The binder covers a helical surface of the UPF0342 protein ANASTE_00866 from Anaerofustis, where tyrosine, leucine and methionine side chains lie among polar and charged ones. It is a nanobody, numbered sequentially along its chain, as is the target. All structures are computed, and each change in binding reflects how a prediction model scores the interface, not a measurement.

Target sequence: MNVYDKANDLAKAIKESDEFKRYKDAAVKVDQNEEHKKMIKNFMDFQYEFYLAQMKGEQPDEKRVEEFNVLYSTISNITDIKEFMEAQMYFARLMEDIQKTVAEASDTGLAFLNELVGK

Starting nanobody: QVQLVESGGGLVQAGGSLRLSCAASGIIFSIRAVGWYRQAPGKERELVAGIVLGGDRTYYADSVKGRFTISRDNAKNTVYLQMNSLKPEDTAVYYCAAIGQSPSSKPYWGQGTQVTVSS

Predicted complex (target, then binder):
């Protein structure tokens, strides 16, 4: 059994998966629309600042809250952006499941080693 | 409703490491940010590290930069705080808190886990 051949088979299976095809199709549609890419980036930047302030105990003023709500509603109602975010989530879940499976194959079962790598 | 459970606290020598876990359950789709806080005896609770979901951008207090790392396991709904190069000044009860989408929602708090760093 050749480990590299099996890794190539896995890569092919990922590329052929429904999760990847959905993600790729959604990503292509977003990439073709500069306004949508800009809206996604703007929302992510605003979201970071908005929630970081709350974590620090700062209360956003009413205008800031309204601005966030408008941005969130706007992107949530754009079909291509909503589809991109959902597809990305499902594909990320697939990749995490695969990563977990591969990582388990390298587990020696030794408590000493598990403590060194934080298992 | 969201429930948070911290684990990983304990007694460690100065210079040592600990990894805290904050496991979330319940209606977790509403969570937009997770913060790690600490409260030493006689002091106010302070934000130590935070992560804003949807891009996973992070924040660190100056006192822990370069020593602490916040991370997320996308598959397990768990946020980690890796604490390295621990100092006696890091001794505190550590709490995780989750912040929901609505600015008027109350943060969800865990029960806390004690971290004690001996000289």
């Amino acid at each position: 059994m050749n480990v590299y051949d099996k890794a190539n088979d896995l890569a092919k299976a990922i590329k052929e998966s429904d999760e990847f095809k959905r993600y790729k199709d959604a990503a292509v549609k977003v990439d073709q629309n500069e306004e949508h890419k800009k809206m996604i980036k703007n929302f992510m930047d605003f979201q970071y600042e908005f929630y970081l302030a709350q974590m620090k105990g700062e209360q956003p003023d009413e205008k800031r809250v309204e601005e966030f709500n408008v941005l969130y509603s706007t992107i949530s109602n754009i079909t291509d952006i909503k589809e991109f975010m959902e597809a990305q989530m499902y594909f990320a879940r697939l990749m995490e499941d695969i990563q977990k499976t591969v990582a388990e194959a390298s587990d020696t079962g030794l408590a000493f080693l598990n403590e060194l790598v934080g298992k | 409703q969201v429930q948070l459970v911290e684990s990983g606290g304990g007694l460690v020598q100065a210079g040592g490491s600990l990894r805290l876990s904050c496991a979330a359950s319940g209606i977790i789709f509403s969570i937009r940010a997770v913060g790690w806080y600490r409260q030493a005896p006689g002091k106010e609770r302070e934000l130590v590290a935070g992560i804003v979901l949807g891009g996973d951008r992070t924040y660190y207090a100056d006192s822990v930069k370069g020593r602490f790392t916040i991370s997320r396991d996308n598959a397990k709904n768990t946020v980690y705080l890796q604490m390295n190069s621990l100092k006696p000044e890091d001794t505190a009860v550590y709490y995780c808190a989750a912040i929901g989408q609505s600015p008027s929602s109350k943060p969800y708090w865990g029960q806390g886990t004690q971290v004690t760093v001996s000289s």

Initially, the binder's CDR2 lies against target D45, Y48, L52 and K56, CDR1 and CDR3 meet at target Y51, and framework residues Y37 and L47 reach target M55. Every replacement is in the binder, and each mutant is compared with the parent, the best design up to that point.

V52G/G55S, in CDR2, is predicted to be advantageous. Binder V52 packed against target Y48 and Y51, whereas glycine only grazes Y48; S55 adds a hydrogen bond to target D45. The pose shifts, bringing CDR1 onto target Y23, Q88 and Q99. Removing the valine may let the loop settle where serine can reach the carboxylate, though neither replacement is tested alone. This mutant becomes the parent.

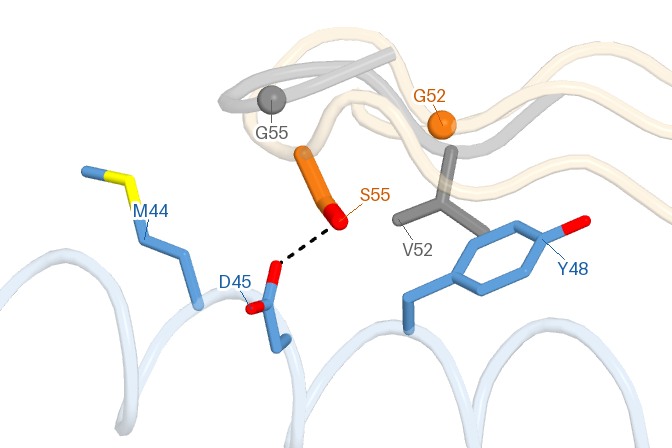
V52G/G55S near target M44, D45 and Y48, with the old binder overlaid on the new pose, old side chains gray, new ones orange and target residues blue. These views use one predicted model apiece and draw its polar contacts as dashes; the text counts only contacts that most of the models share.

G52S/Y59W/G100R is inferior by the score, and the model cannot place it reliably. In the parent, the two glycines lightly touch target Y48 and Y51, and binder Y59 rests on target L52 and K56. All three side chains grow, so crowding is plausible.

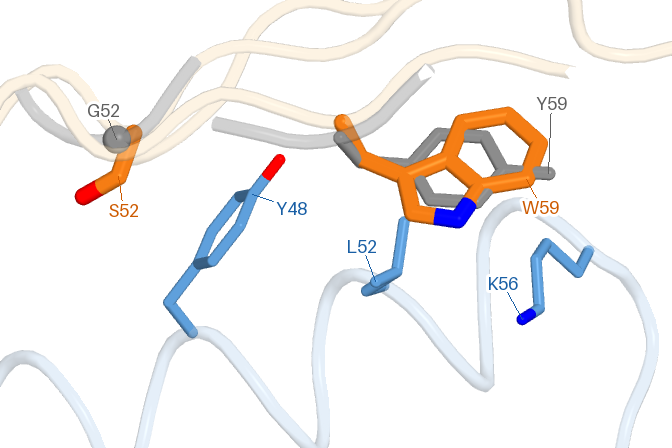
Y59W and G52S with target Y48, L52 and K56.

I27L/I99V/S105Y is predicted to be tolerated, without gain. In CDR3, V99 keeps the isoleucine's packing against target Y51, Q54 and M55, and Y105 makes a backbone hydrogen bond to Q54. In CDR1, L27 trades target M95 and Q99 for E96. A slightly smaller aliphatic residue seems sufficient at binder position 99.

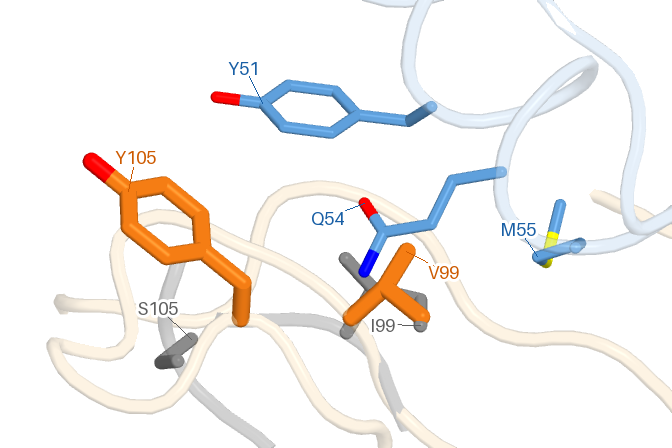
I99V and S105Y with target Y51, Q54 and M55.

With F29W/S30R/P103H, the modelled interaction is essentially unchanged. Binder W29 keeps target F91 and adds M95, but gives up Y23, Q88 and A92. R30 forms a salt bridge with target E96 where serine had no lasting contact, and H103 merely brushes target Q54. Gains and losses may cancel.

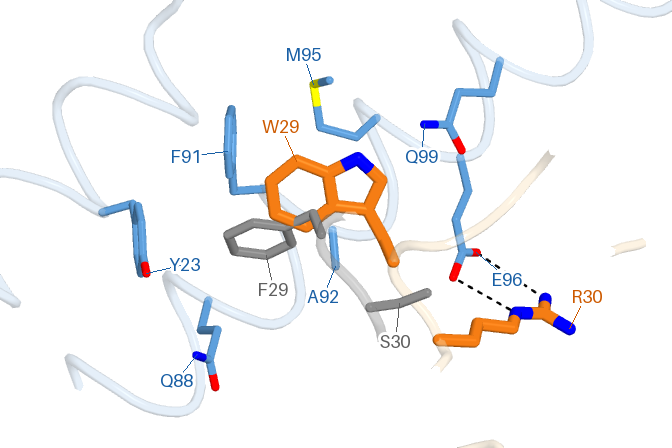
F29W and S30R with target Y23, Q88, F91, A92, M95, E96 and Q99.

S30R/G100L/S105Y also scores level with the parent. The salt bridge to target E96 and the backbone bond to target Q54 recur, while binder L100 finds no stable partner and CDR1 loses some packing. An exposed salt bridge may add little because water already satisfies both charges.

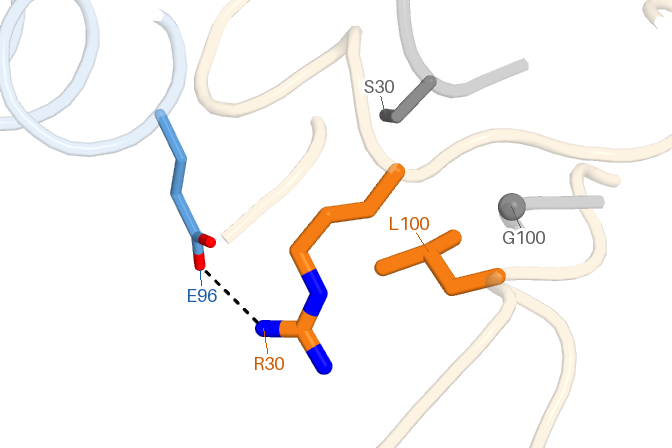
S30R and G100L with target E96.

I51V/R57F is expected to be a much weaker binder and has no dependable pose. Binder I51 only skimmed target Y48, but R57 packed against it and formed a salt bridge with target D45. A phenyl ring beside that carboxylate is the likelier cause.

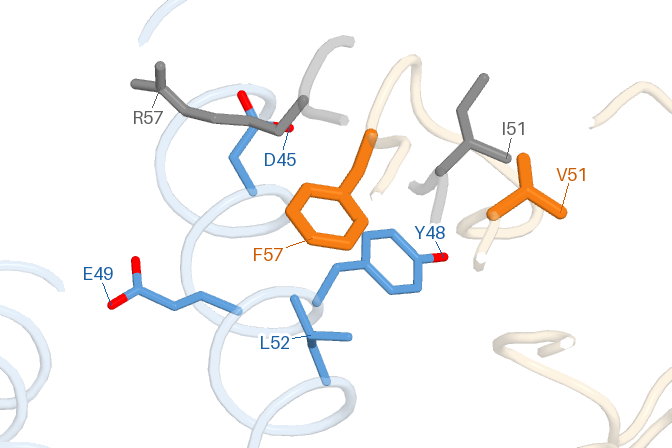
R57F and I51V with target D45, Y48, E49 and L52.

I27L/Y59R is predicted to be severely damaging, leaving the binding mode unresolved. Since L27 appeared in a tolerated mutant, suspicion falls on binder R59. It removes the ring that covered target L52 and K56 and would put a positive charge beside the lysine.

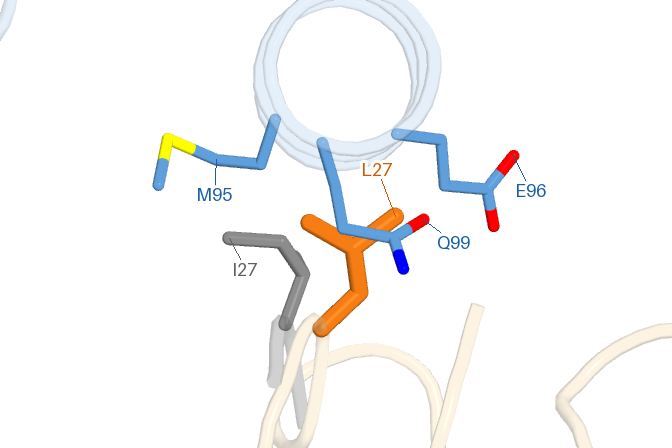
I27L with target M95, E96 and Q99, the mutant overlaid on the parent's pose.

For I27E/S55L/Q101E, the modelled interaction gets far weaker, and no reliable complex emerges. Binder L55 cannot make the serine's hydrogen bond to target D45, E27 puts a charge where isoleucine packed on target M95 and Q99, and E101 adds another near target Y51 and Q88. Any of these could contribute.

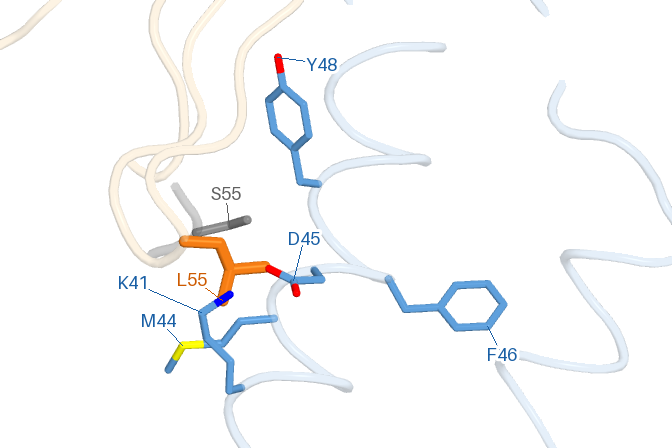
S55L with target K41, M44, D45, F46 and Y48, the mutant overlaid on the parent's pose.

F29Y/Y59F is neither superior nor inferior by the score. Binder F59 packs on target L52 and K56 as tyrosine did, suggesting that the ring matters more than the hydroxyl. Binder Y29 leaves target Y23 and Q88 to lie on F91, A92 and M95. The I28 backbone gains a hydrogen bond to target Q99, while R57 loses its salt bridge.

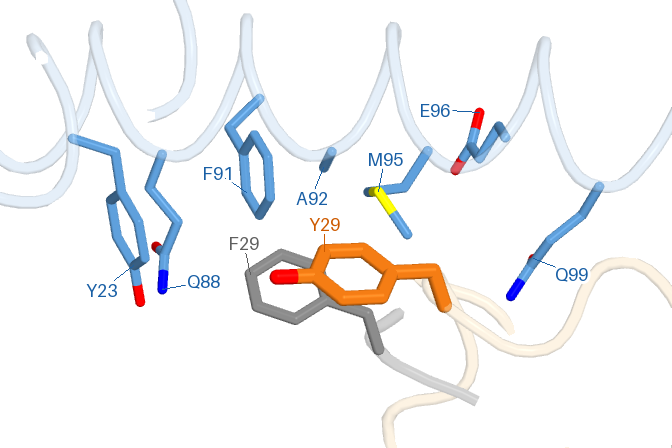
F29Y with target Y23, Q88, F91, A92, M95, E96 and Q99.

F29Y/R57K/G100T is expected to be a stronger binder. Y29 again lies on target F91, A92 and M95, and now the backbones of both binder I28 and Y29 bond to target Q99. Binder K57 packs against target D45 and Y48 without the arginine's salt bridge, and T100 makes no persistent contact. F29Y brought no gain in the preceding combination, so the benefit cannot be assigned to it alone. All three replacements are carried forward.

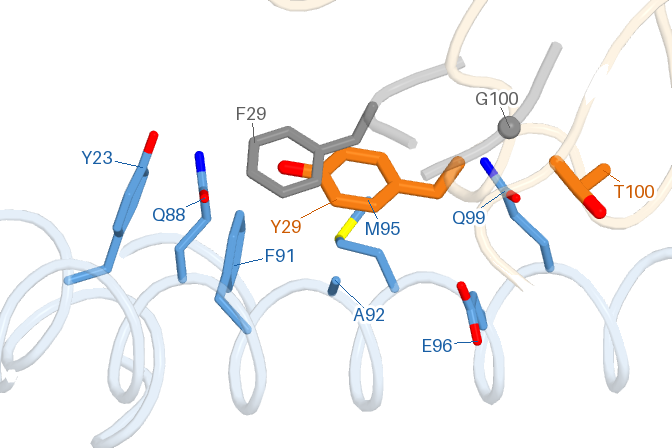
F29Y and G100T with target Y23, Q88, F91, A92, M95, E96 and Q99.

With G50D/G54S/P107L, the modelled interaction gets stronger. Binder G50 offered only a backbone bond to target Y48; D50 hydrogen-bonds to that tyrosine and packs against it, L52 and M55. In CDR3, L107 reaches target M55, where proline only grazed Q54. S54 remains in slight contact with target M44, and binder S30 gains a hydrogen bond to target E96. Fuller enclosure of the methionine and a polar partner for the tyrosine may explain the gain. This mutant is the new parent.

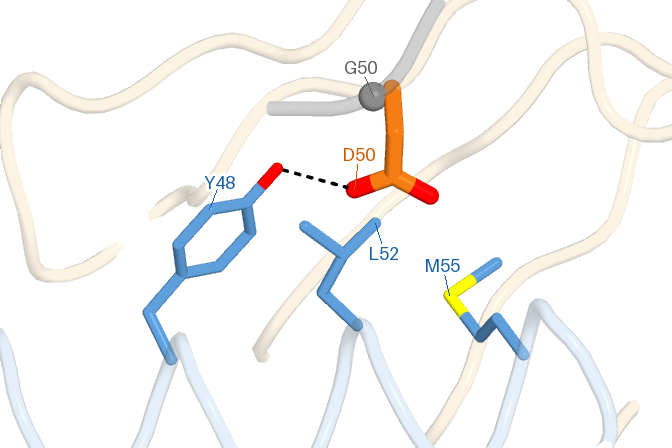
G50D with target Y48, L52 and M55.

I28T/R32V/S105A leaves the score about where it was. Binder T28 keeps the backbone bond to target Q99 and adds another hydrogen bond to it. V32 packs on target Y51 as arginine did, and A105 stays as peripheral as serine.

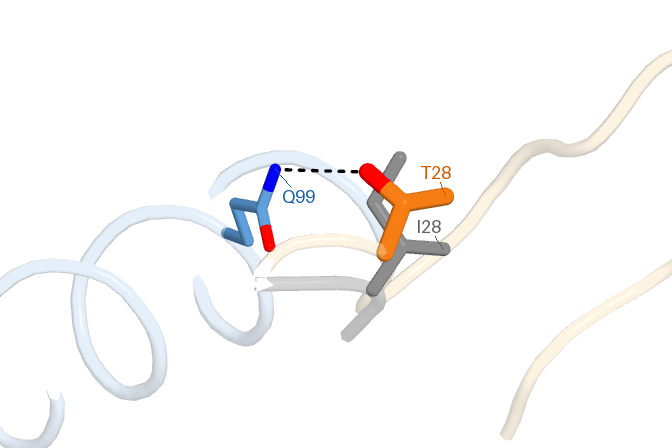
I28T with target Q99.

R32V/P103S is likewise predicted to be tolerated. Binder V32 again meets target Y51, and position 103 has no regular contact before or after, although the S102 backbone loses its bond to Y51. Together, these two mutants suggest that position 32 needs no charge.

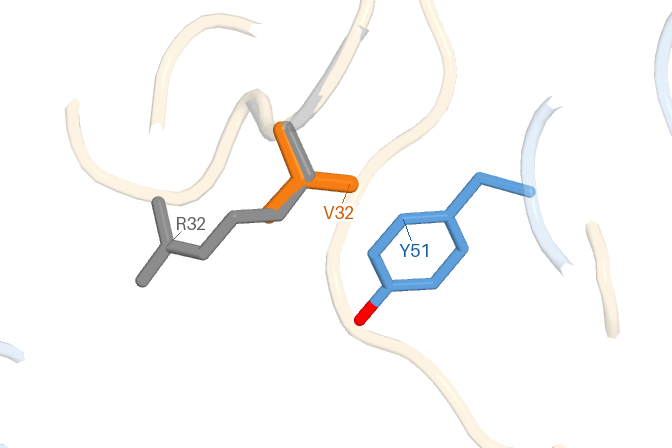
R32V with target Y51.

D50M/G52N is markedly inferior by the score. Binder M50 retains the aspartate's packing and adds target Y51, but loses the hydrogen bond to Y48. N52 packs on Y48 and bonds to the backbone of target M44, while binder S55 loses its packing on target D45. The new contacts apparently fail to compensate, perhaps because filling position 52 displaces the loop.

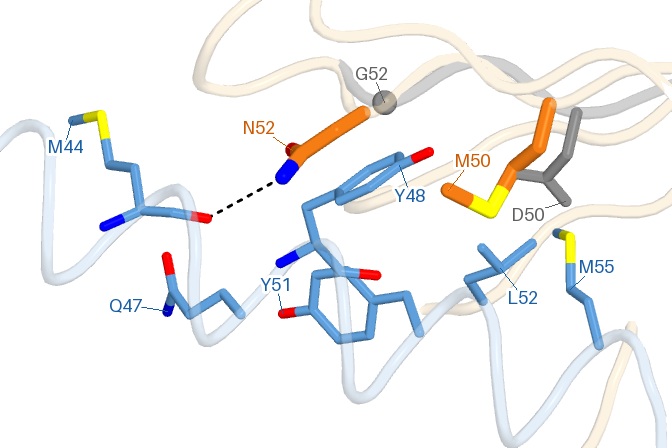
D50M and G52N with target M44, Q47, Y48, Y51, L52 and M55.

D50L/I51T/Y59E is predicted to be strongly damaging. Binder L50 keeps target L52 and M55 but loses Y48, which T51, like isoleucine, scarcely reaches. E59 gains a salt bridge to target K56 at the cost of packing on L52. Losing both the aspartate's hydrogen bond and the aromatic ring probably outweighs the ion pair.

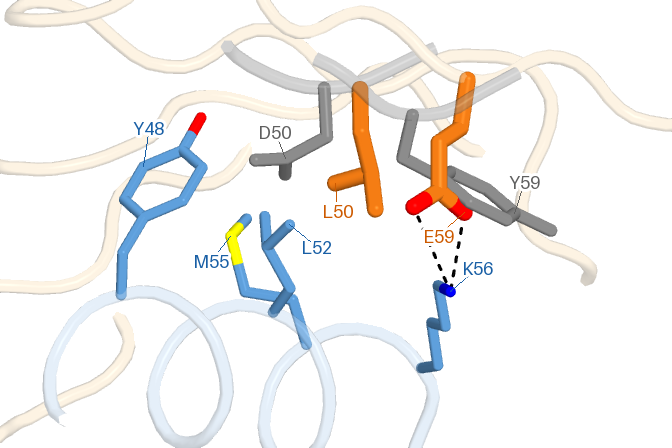
D50L and Y59E with target Y48, L52, M55 and K56.

I28T/D50Y/S54L is expected to bind far more weakly, and its placement is uncertain. T28 was tolerated earlier, which points to the CDR2 replacements. Tyrosine may be too large for the aspartate's space among target Y48, L52 and M55, although leucine near target M44 could also interfere.

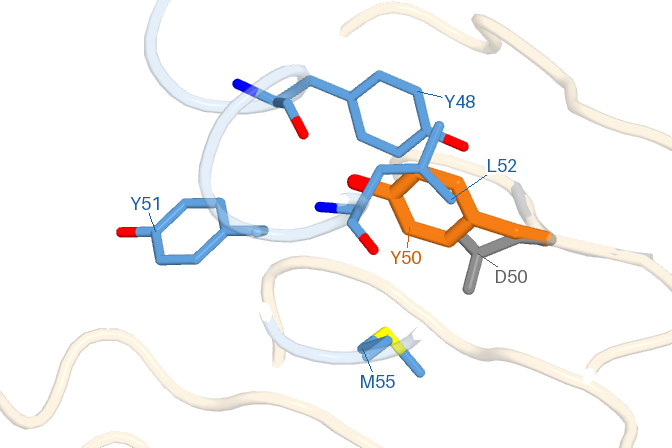
D50Y with target Y48, Y51, L52 and M55, the mutant overlaid on the parent's pose.

S55Y/T100A makes the modelled interaction much weaker. Binder Y55 leaves target D45 for M44, Q47 and Y48, and A100 loses the threonine's faint contact with target Y51. In CDR1, I27 loses its packing on target E96 and K100, and the backbone bond to Q99 passes from I28 to I27. The bulky ring may disturb how the whole binder sits.

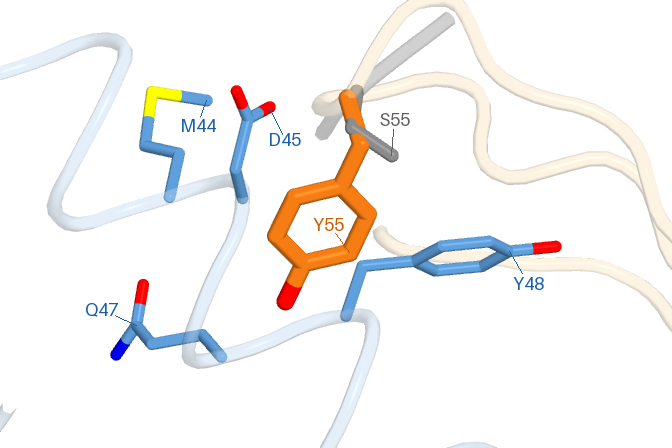
S55Y with target M44, D45, Q47 and Y48.

G26M/I28P is predicted to be damaging. Binder M26 packs on target Q99, which glycine only brushed, but the backbone bonds from positions 28 and 29 to Q99 disappear, with one from I27 in their place. I27 also loses target E96 and K100. Proline lacks an amide hydrogen and constrains the loop, which may explain why it fares worse here than threonine.

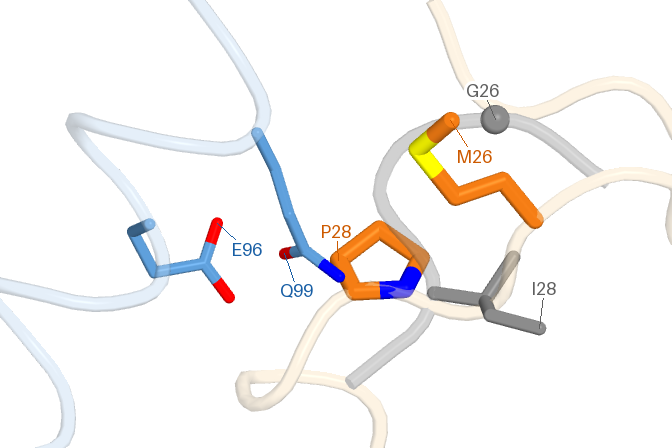
G26M and I28P with target E96 and Q99, the old binder overlaid on the new pose.

The best design is the G50D/G54S/P107L mutant, which also carries V52G/G55S and F29Y/R57K/G100T. It is far superior to the starting nanobody by the score, and its interface is predicted with confidence.

Final nanobody: QVQLVESGGGLVQAGGSLRLSCAASGIIYSIRAVGWYRQAPGKERELVADIGLSSDKTYYADSVKGRFTISRDNAKNTVYLQMNSLKPEDTAVYYCAAITQSPSSKLYWGQGTQVTVSS

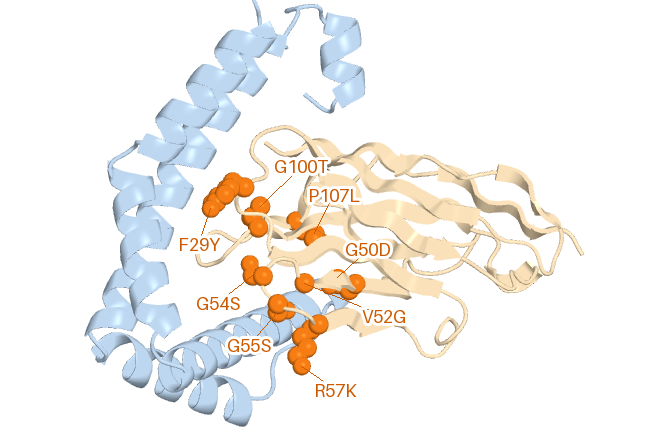
The final complex, with the target pale blue, the binder pale orange and side chains that differ from the start as orange spheres.

The predictions favor a binder that covers two helical patches, though the individual preferences are inferred from combined replacements. On the patch formed by target D45, Y48, Y51, L52, M55 and K56, they favor aspartate at binder position 50, glycine at 52, serine at 55, a long basic side chain at 57 and tyrosine or phenylalanine at 59. Binder Y37, L47, L107 and an aliphatic residue at 99 surround target M55. On the patch formed by target F91, A92, M95, E96, Q99 and K100, they favor an aromatic ring at binder position 29 and a CDR1 backbone free to bond with Q99. Positions 32, 103 and 105 appear permissive. The predictions argue against hydrophobic replacements at 50, any side chain at 52, bulk at 55, phenylalanine at 57, charge at 59 and proline at 28.